A tyrosine with an arginine right beside it stands out on one helix of the target, a transcriptional regulator from Gammaproteobacteria. A 79-residue minibinder lays two helices across the site that includes them. All structures and binding outcomes here are computed, not measured.

Target sequence: MIENDSVTRFIKLYGDVYRCLHASWDKHENYPSAESQAVMNHLLLAGPLTISEAARHFDRAQSAMSELIDRLQAHGLVTRIKDERDRRRTLIWLTEQGRQMQQRLQEVLNRELLRQSLQQLPEAQQQQLFGSMEALVVAAQTILSQQRKHHHE

Starting binder: MSLLERFFELADQIDRTPAQMLELQIRAIDFRRRQAGRVSPERRERIERMFARRMRRLIRELDRLVAEFNEVDRQLDEQ

The two are predicted to dock like this:
């Protein structure tokens, strides 16, 4: 077997798998922007905010923050609630869907797409894939272990 | 650097950025809870602006990285 063919083929396949299954940087997905992710993180960690507070925390004009919140609300990720103690105030709350989205965004691979993709394969083919991947990992770890012992000695 | 090598370099930078943003937000929240009442209003405002400006830098950098990532990905699809 031609060495160049096997290594080149693996590198291409690895790249293809990663590019297909990388979590949600696809421009065709409704993936929250970096600023939206930061706003949702704050709501998760510290609780509800007014738009004025969010604008201050994120160094944004209130109109720009309001537009961001509108987009998040349209996707069901946040909601607006009048403050019962001061009805002139509107509080932004993270929804359950927003909480679930934050959890997904911390993953390297798109778990649902991976699950659906594996389901397209016969079970025997899945087991062969896992077995081959495990064997490659063990082989690589063995080589790396030998290299580390040499460098430490 | 090959296009695929650039793709993986960008992916690595992008994957690490949410943790940096979260760490910064935790520090800001901790400051508000534990230290903000113990400093002058002027010093509190300066520290709050520092956190906000640092977050803005991370947001802009991530937006730039994602744009470049999508372009490199598109070029790889054309090969």
């Amino acid at each position: 077997m031609i060495e160049n063919d096997s290594v080149t083929r693996f590198i291409k396949l690895y790249g293809d798998v990663y590019r297909c299954l990388h979590a949600s940087w696809d421009k065709h997905e409704n993936y929250p922007s970096a600023e939206s992710q930061a706003v949702m993180n704050h709501l998760l960690l510290a609780g509800p905010l007014t738009i004025s507070e969010a604008a201050r925390h994120f160094d944004r004009a209130q109109s720009a923050m309001s537009e961001l919140i509108d987009r998040l609300q349209a996707h069901g990720l946040v909601t607006r609630i009048k403050d019962e103690r001061d009805r002139r105030r509107t509080l932004i709350w993270l929804t359950e869907q927003g909480r679930q989205m934050q959890q997904r965004l911390q993953e390297v691979l798109n778990r649902e797409l991976l699950r659906q993709s594996l389901q397209q394969l016969p079970e025997a083919q899945q087991q062969q894939l896992f077995g081959s991947m495990e064997a490659l990992v063990v082989a690589a770890q063995t080589i790396l272990s030998q290299q580390r012992k040499h460098h430490h000695e | 650097m090959s296009l695929l090598e650039r793709f993986f370099e960008l992916a690595d930078q992008i994957d690490r950025t949410p943790a940096q943003m979260l760490e910064l937000q935790i520090r800001a929240i901790d400051f508000r809870r534990r230290q903000a009442g113990r400093v002058s209003p002027e010093r509190r405002e300066r520290i709050e602006r520092m956190f906000a400006r640092r977050m803005r830098r991370l947001i802009r950098e991530l937006d730039r990285l994602v744009a470049e990532f999508n372009e490199v990905d598109r070029q790889l699809d054309e090969q």

Each step makes substitutions in the running best, initially the starting binder.

Problem. Should D15→R, P18→A, E61→R and V66→E together be considered a gain-of-binding variant?

Solution. Yes, it gains predicted binding and becomes the running best. The binder gives up D15's hydrogen bond to target Y18 and V66's packing against target W25, while its F69 shifts from target W25 to H22. Binder L4 and I59 newly reach target G15 and A38, respectively. Positions 18 and 61 make no lasting contact. The rearranged packing may help, but no single substitution can take credit.

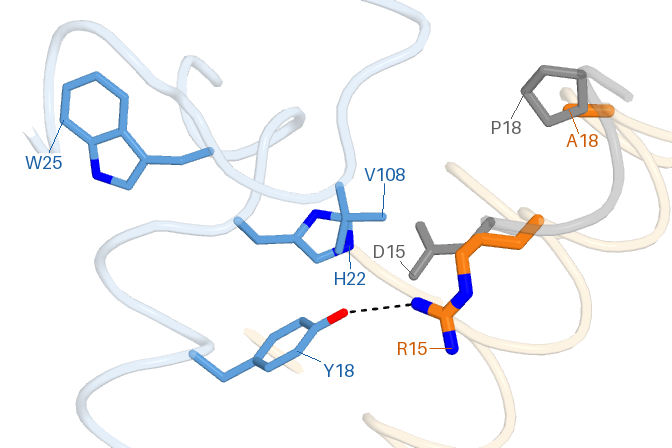
D15→R and P18→A, with old side chains gray, new ones orange, and target Y18, H22, W25 and V108 blue. These views use one predicted model apiece and draw its polar contacts as dashes; the discussion ignores those that don't recur across predictions.

Problem. Do L4→V and Q25→F affect how the binder binds the target?

Solution. They seem to: predicted binding weakens sharply. Binder position 4 lets go of target G15. Position 25 trades a hydrogen bond to the backbone of target A38 for packing against A38, N41, H42, L45 and F58. Despite those contacts, a large nonpolar ring may suit this partly polar spot poorly.

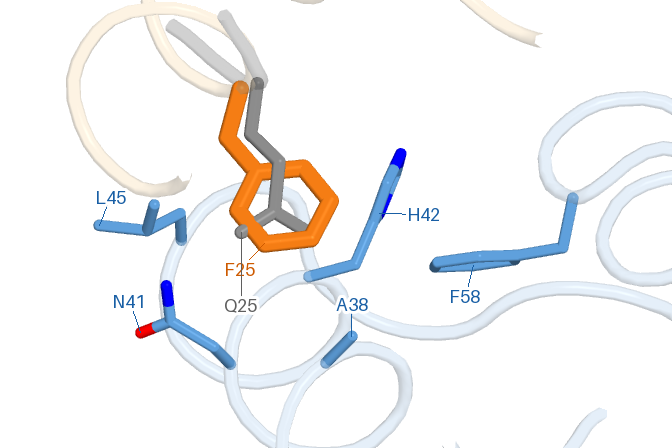
Q25→F with target A38, N41, H42, L45 and F58.

Problem. Is binding preserved, improved, or reduced following I26→A, R27→Q, I29→R and F69→Y?

Solution. Greatly reduced, in the prediction. Binder I29 rests on target H42, L45 and A46, whereas arginine keeps only L45, adding a hydrogen bond to its backbone. Binder Y69 hydrogen-bonds to target H22. The new polar contacts may be a poor exchange for compact hydrophobic packing.

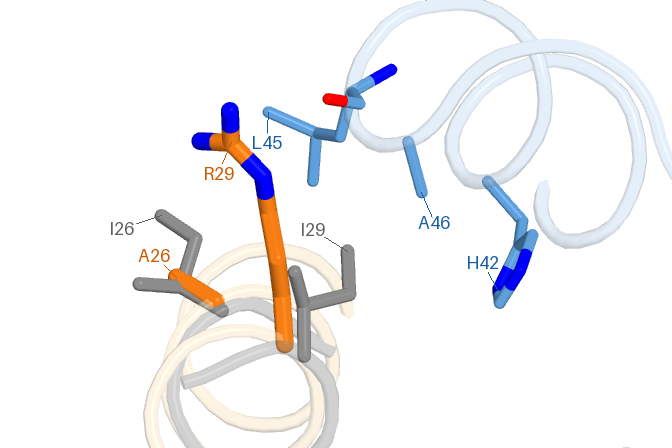
I29→R and I26→A with target H42, L45 and A46.

Problem. Are I29→R and D73→S worth making?

Solution. Probably not; binding is predicted to fall. Arginine again keeps only target L45, and serine gives up binder D73's salt bridge and backbone hydrogen bond with target R19. Either loss could be responsible.

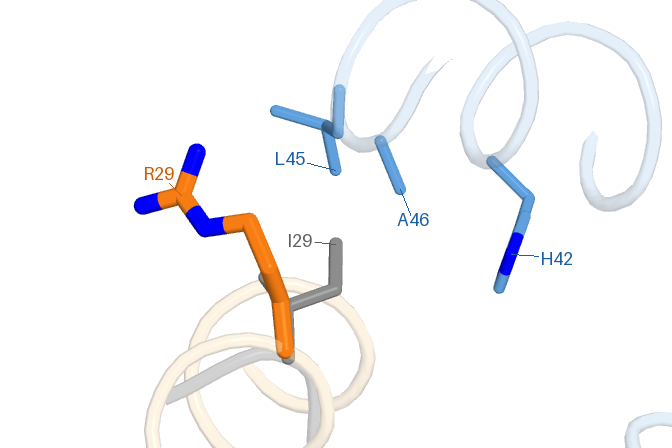
I29→R with target H42, L45 and A46.

Problem. Do I29→A, R43→F, I59→L and E66→A make a gain-of-binding variant?

Solution. No, the predicted loss is large. Both alanines are out of steady contact, as is position 43. Binder L59 holds target A34 and E35 but loses A38. Alanine at 29 is plausibly too short to cover the surface around target L45, though it is not tested alone.

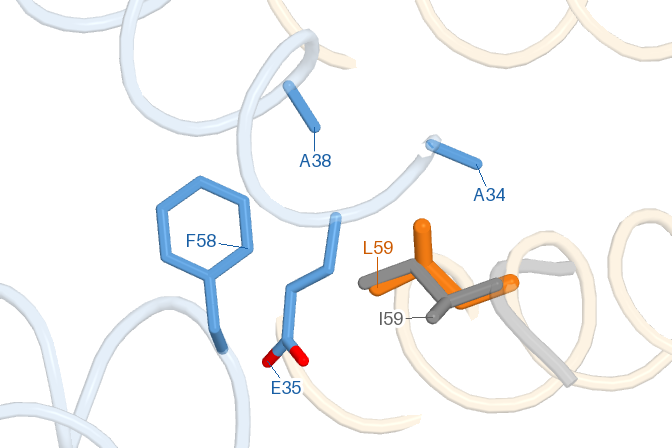
I59→L with target A34, E35, A38 and F58.

Problem. Do R15→A and T17→V affect binding?

Solution. They don't appear to: predicted binding is about level, and the running best stands. Neither position engages the target steadily before or after, which likely explains the indifference.

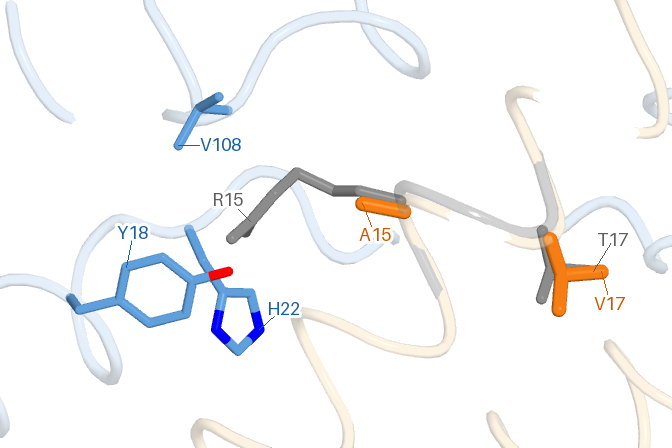
R15→A and T17→V with target Y18, H22 and V108.

Problem. Is binding preserved, improved, or reduced after L4→E, F7→Y, A11→G and D77→H?

Solution. Predicted binding is greatly reduced. In the running best, L4 meets target G15, F7 lies against target Y18 and R19, and D77 pairs with that arginine's charge. The variant cannot be placed reliably, so its contacts offer no explanation. Glycine may also loosen the binder's first helix.

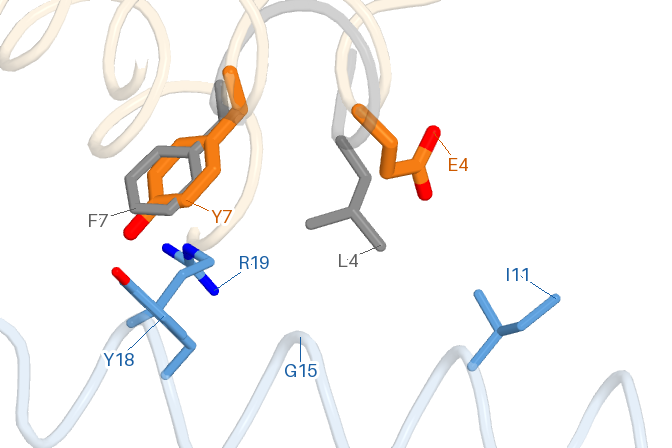
L4→E and F7→Y, laid onto the earlier design's pose, with target I11, G15, Y18 and R19.

Problem. Consider Q25→D and N70→F for the binder. Worth it?

Solution. Probably, yes. A gain in binding is predicted, and both substitutions join the running best. Binder D25 exchanges glutamine's hydrogen bond to the target A38 backbone for bonds to H42 and H57. A carboxylate is a natural acceptor for these histidines. Binder F70 settles against target Y31, where asparagine only grazed K27. Either change, or both, may supply the gain.

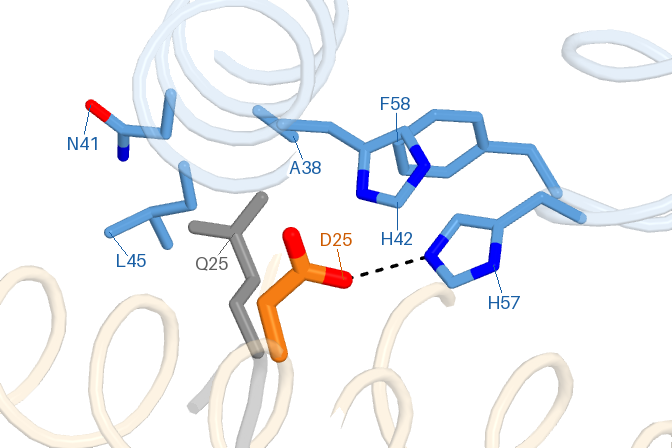
Q25→D with target A38, H42, H57 and their neighbours.

Problem. Should I26→V with M55→A count as a gain-of-binding variant?

Solution. No, the predicted effect is neutral, and neither is kept. Binder V26 only brushes target L45, and A55 loses methionine's packing against target F58. Both hydrophobic contacts seem dispensable here.

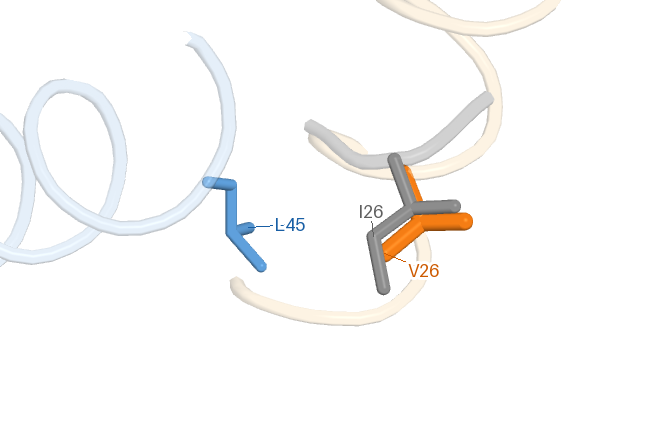
I26→V with target L45.

Problem. Do M21→F, D25→E, I29→L and F69→I change how the binder binds?

Solution. They seem to: modelled binding weakens. Binder E25 keeps both histidine hydrogen bonds, and F21 still meets target A38. However, binder L29 loses target H42 and A46, and position 69 moves from target H22 to W25. Altered shape may disturb the fit even though the hydrogen bonds survive.

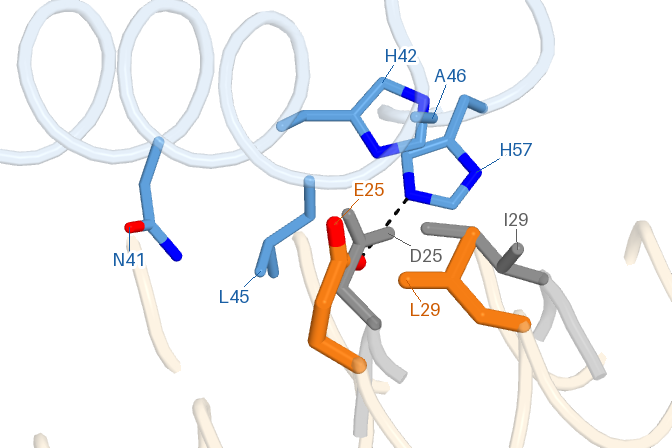
D25→E and I29→L with target N41, H42, L45, A46 and H57.

Problem. Is binding preserved, improved, or reduced following F8→S, M21→E, R33→A and L76→I?

Solution. Reduced, by prediction. Binder F8 covers target Y14, G15 and Y18, a surface serine scarcely reaches. Binder E21 only skims target A38, where methionine packed, while I76 stays against target R19. Lost hydrophobic cover at 8 or 21 is a plausible cause.

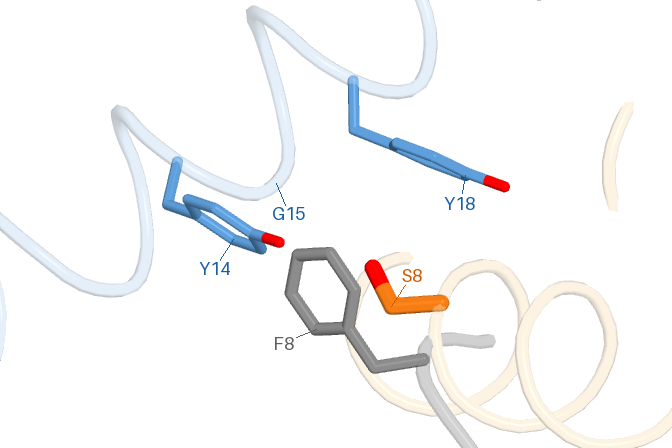
F8→S with target Y14, G15 and Y18.

Problem. Would F7→D, F8→I, R56→T and F70→V be worthwhile?

Solution. Not for binding; little change is expected, so the running best stays. Binder D7 and I8 both lie against target Y18, with D7 adding a hydrogen bond. Binder T56 hydrogen-bonds to target R60, removing a close pair of positive charges. These gains may offset the lost packing on target Y31 and the lost salt bridges to R19.

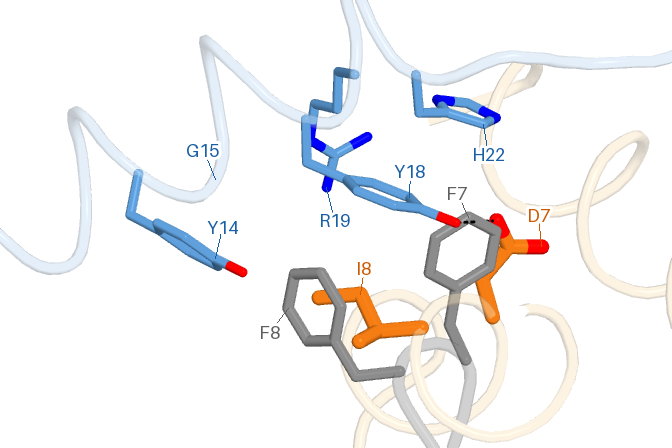
F7→D and F8→I with target Y14, G15, Y18, R19 and H22.

Problem. Do A18→L, R34→N, R54→Q and F69→L amount to a gain-of-binding variant?

Solution. No, computed binding is about the same, and none is carried forward. Binder position 69 leaves target H22, L18 merely grazes the target, and positions 34 and 54 stay out of contact. The ring at 69 appears unnecessary, although binder A11 now meets target H22 and may compensate.

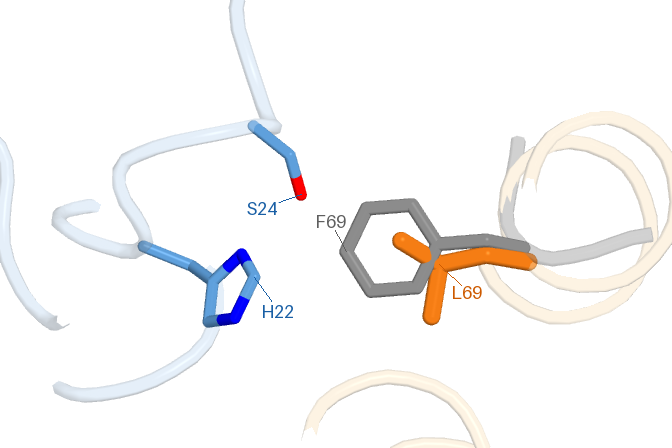
F69→L with target H22 and S24.

Problem. Do R32→P, L62→I, F70→N and L76→R affect binding?

Solution. They seem to: predicted binding weakens. The binder loses R32's hydrogen bond to target H57 and F70's contact with target Y31, while I62 keeps target A34. Proline may also distort the first helix, and binder R76 brings a positive charge beside target R19. These possible costs cannot be separated.

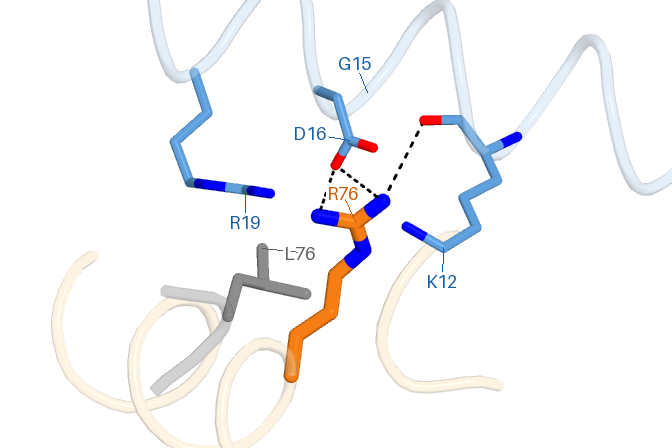
L76→R with target K12, G15, D16 and R19.

Problem. Is binding preserved, improved, or reduced with I29→V and R32→Q?

Solution. Preserved, in the prediction, leaving the running best unchanged. Binder Q32 retains the hydrogen bond to target H57, so a charge seems unnecessary there. Binder V29 only brushes target H42, L45 and A46, which suggests that looser packing alone does not explain the earlier losses involving this position.

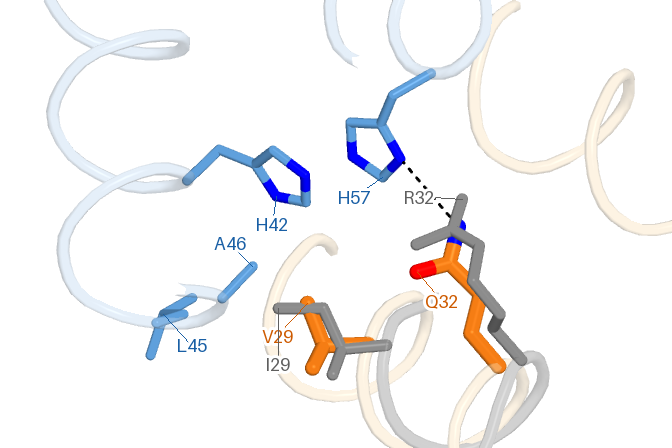
I29→V and R32→Q with target H42, L45, A46 and H57.

Problem. What about I29→V with F69→M: worth it?

Solution. Not for binding; no real change is expected, and neither is adopted. Binder V29 again makes only light contact, and M69 loses the ring's packing against target H22. Valine may be tolerated because it shares isoleucine's compact, β-branched shape.

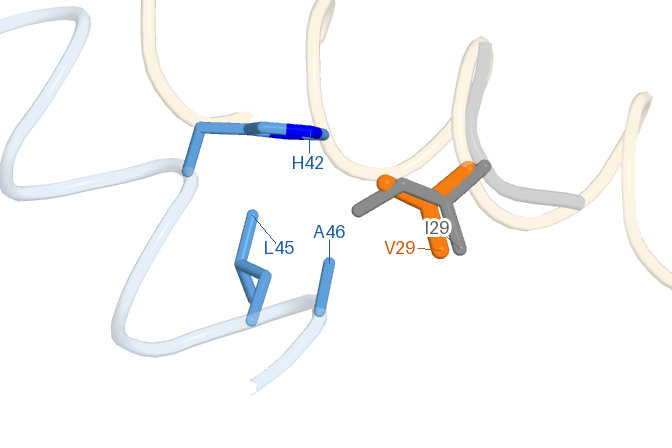
I29→V with target H42, L45 and A46.

Problem. Should L22→I, R33→S, D63→E and E66→R be considered a gain-of-binding variant?

Solution. No, the prediction is neutral, and the running best holds. Binder R66 hydrogen-bonds to target Y31 and Q37, as E66 does in the running best, so reach and polarity may matter more than the sign of the charge. Binder E63 stays against target A34 without aspartate's bond to its backbone, and I22 swaps target L45 for Q106.

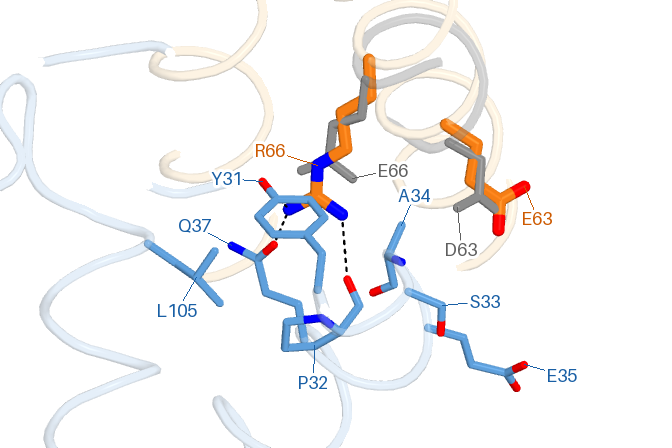
E66→R and D63→E with target Y31, P32, A34, Q37 and their neighbours.

The best design overall comes from the eighth step and carries D15→R, P18→A, Q25→D, E61→R, V66→E and N70→F. Its interface is confidently modelled, and it is predicted to bind far better than the start.

Final binder: MSLLERFFELADQIRRTAAQMLELDIRAIDFRRRQAGRVSPERRERIERMFARRMRRLIRRLDRLEAEFFEVDRQLDEQ

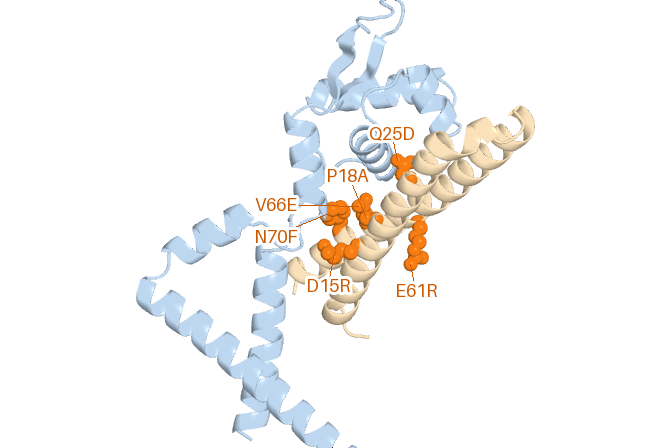
The final complex, with the target pale blue, the binder pale orange, and side chains that differ from the start as orange spheres.

Because every step combines substitutions, what this target wants at each position remains an inference. On the binder's first helix, the predictions favor aspartate at 25 to bridge target H42 and H57, isoleucine or valine at 29 near target L45, and a hydrogen-bonding side chain at 32 for target H57. They also favor hydrophobic residues at 8, over target Y18, and at 21, over target A38.

On the second helix, they favor isoleucine at 59 against target A34, E35 and A38, a long polar residue at 66 for target Y31 and Q37, and phenylalanine at 70 against that tyrosine. Aspartates at 73 and 77 complement target R19, although their salt bridges and the ring at 70 can apparently be traded for other contacts. Binder positions 26, 55 and 69 tolerate some change.

The predictions disfavor combinations that put a bulky ring at 25, arginine, alanine or leucine at 29, serine at 8, glycine or proline within the first helix, or a positive charge beside target R19.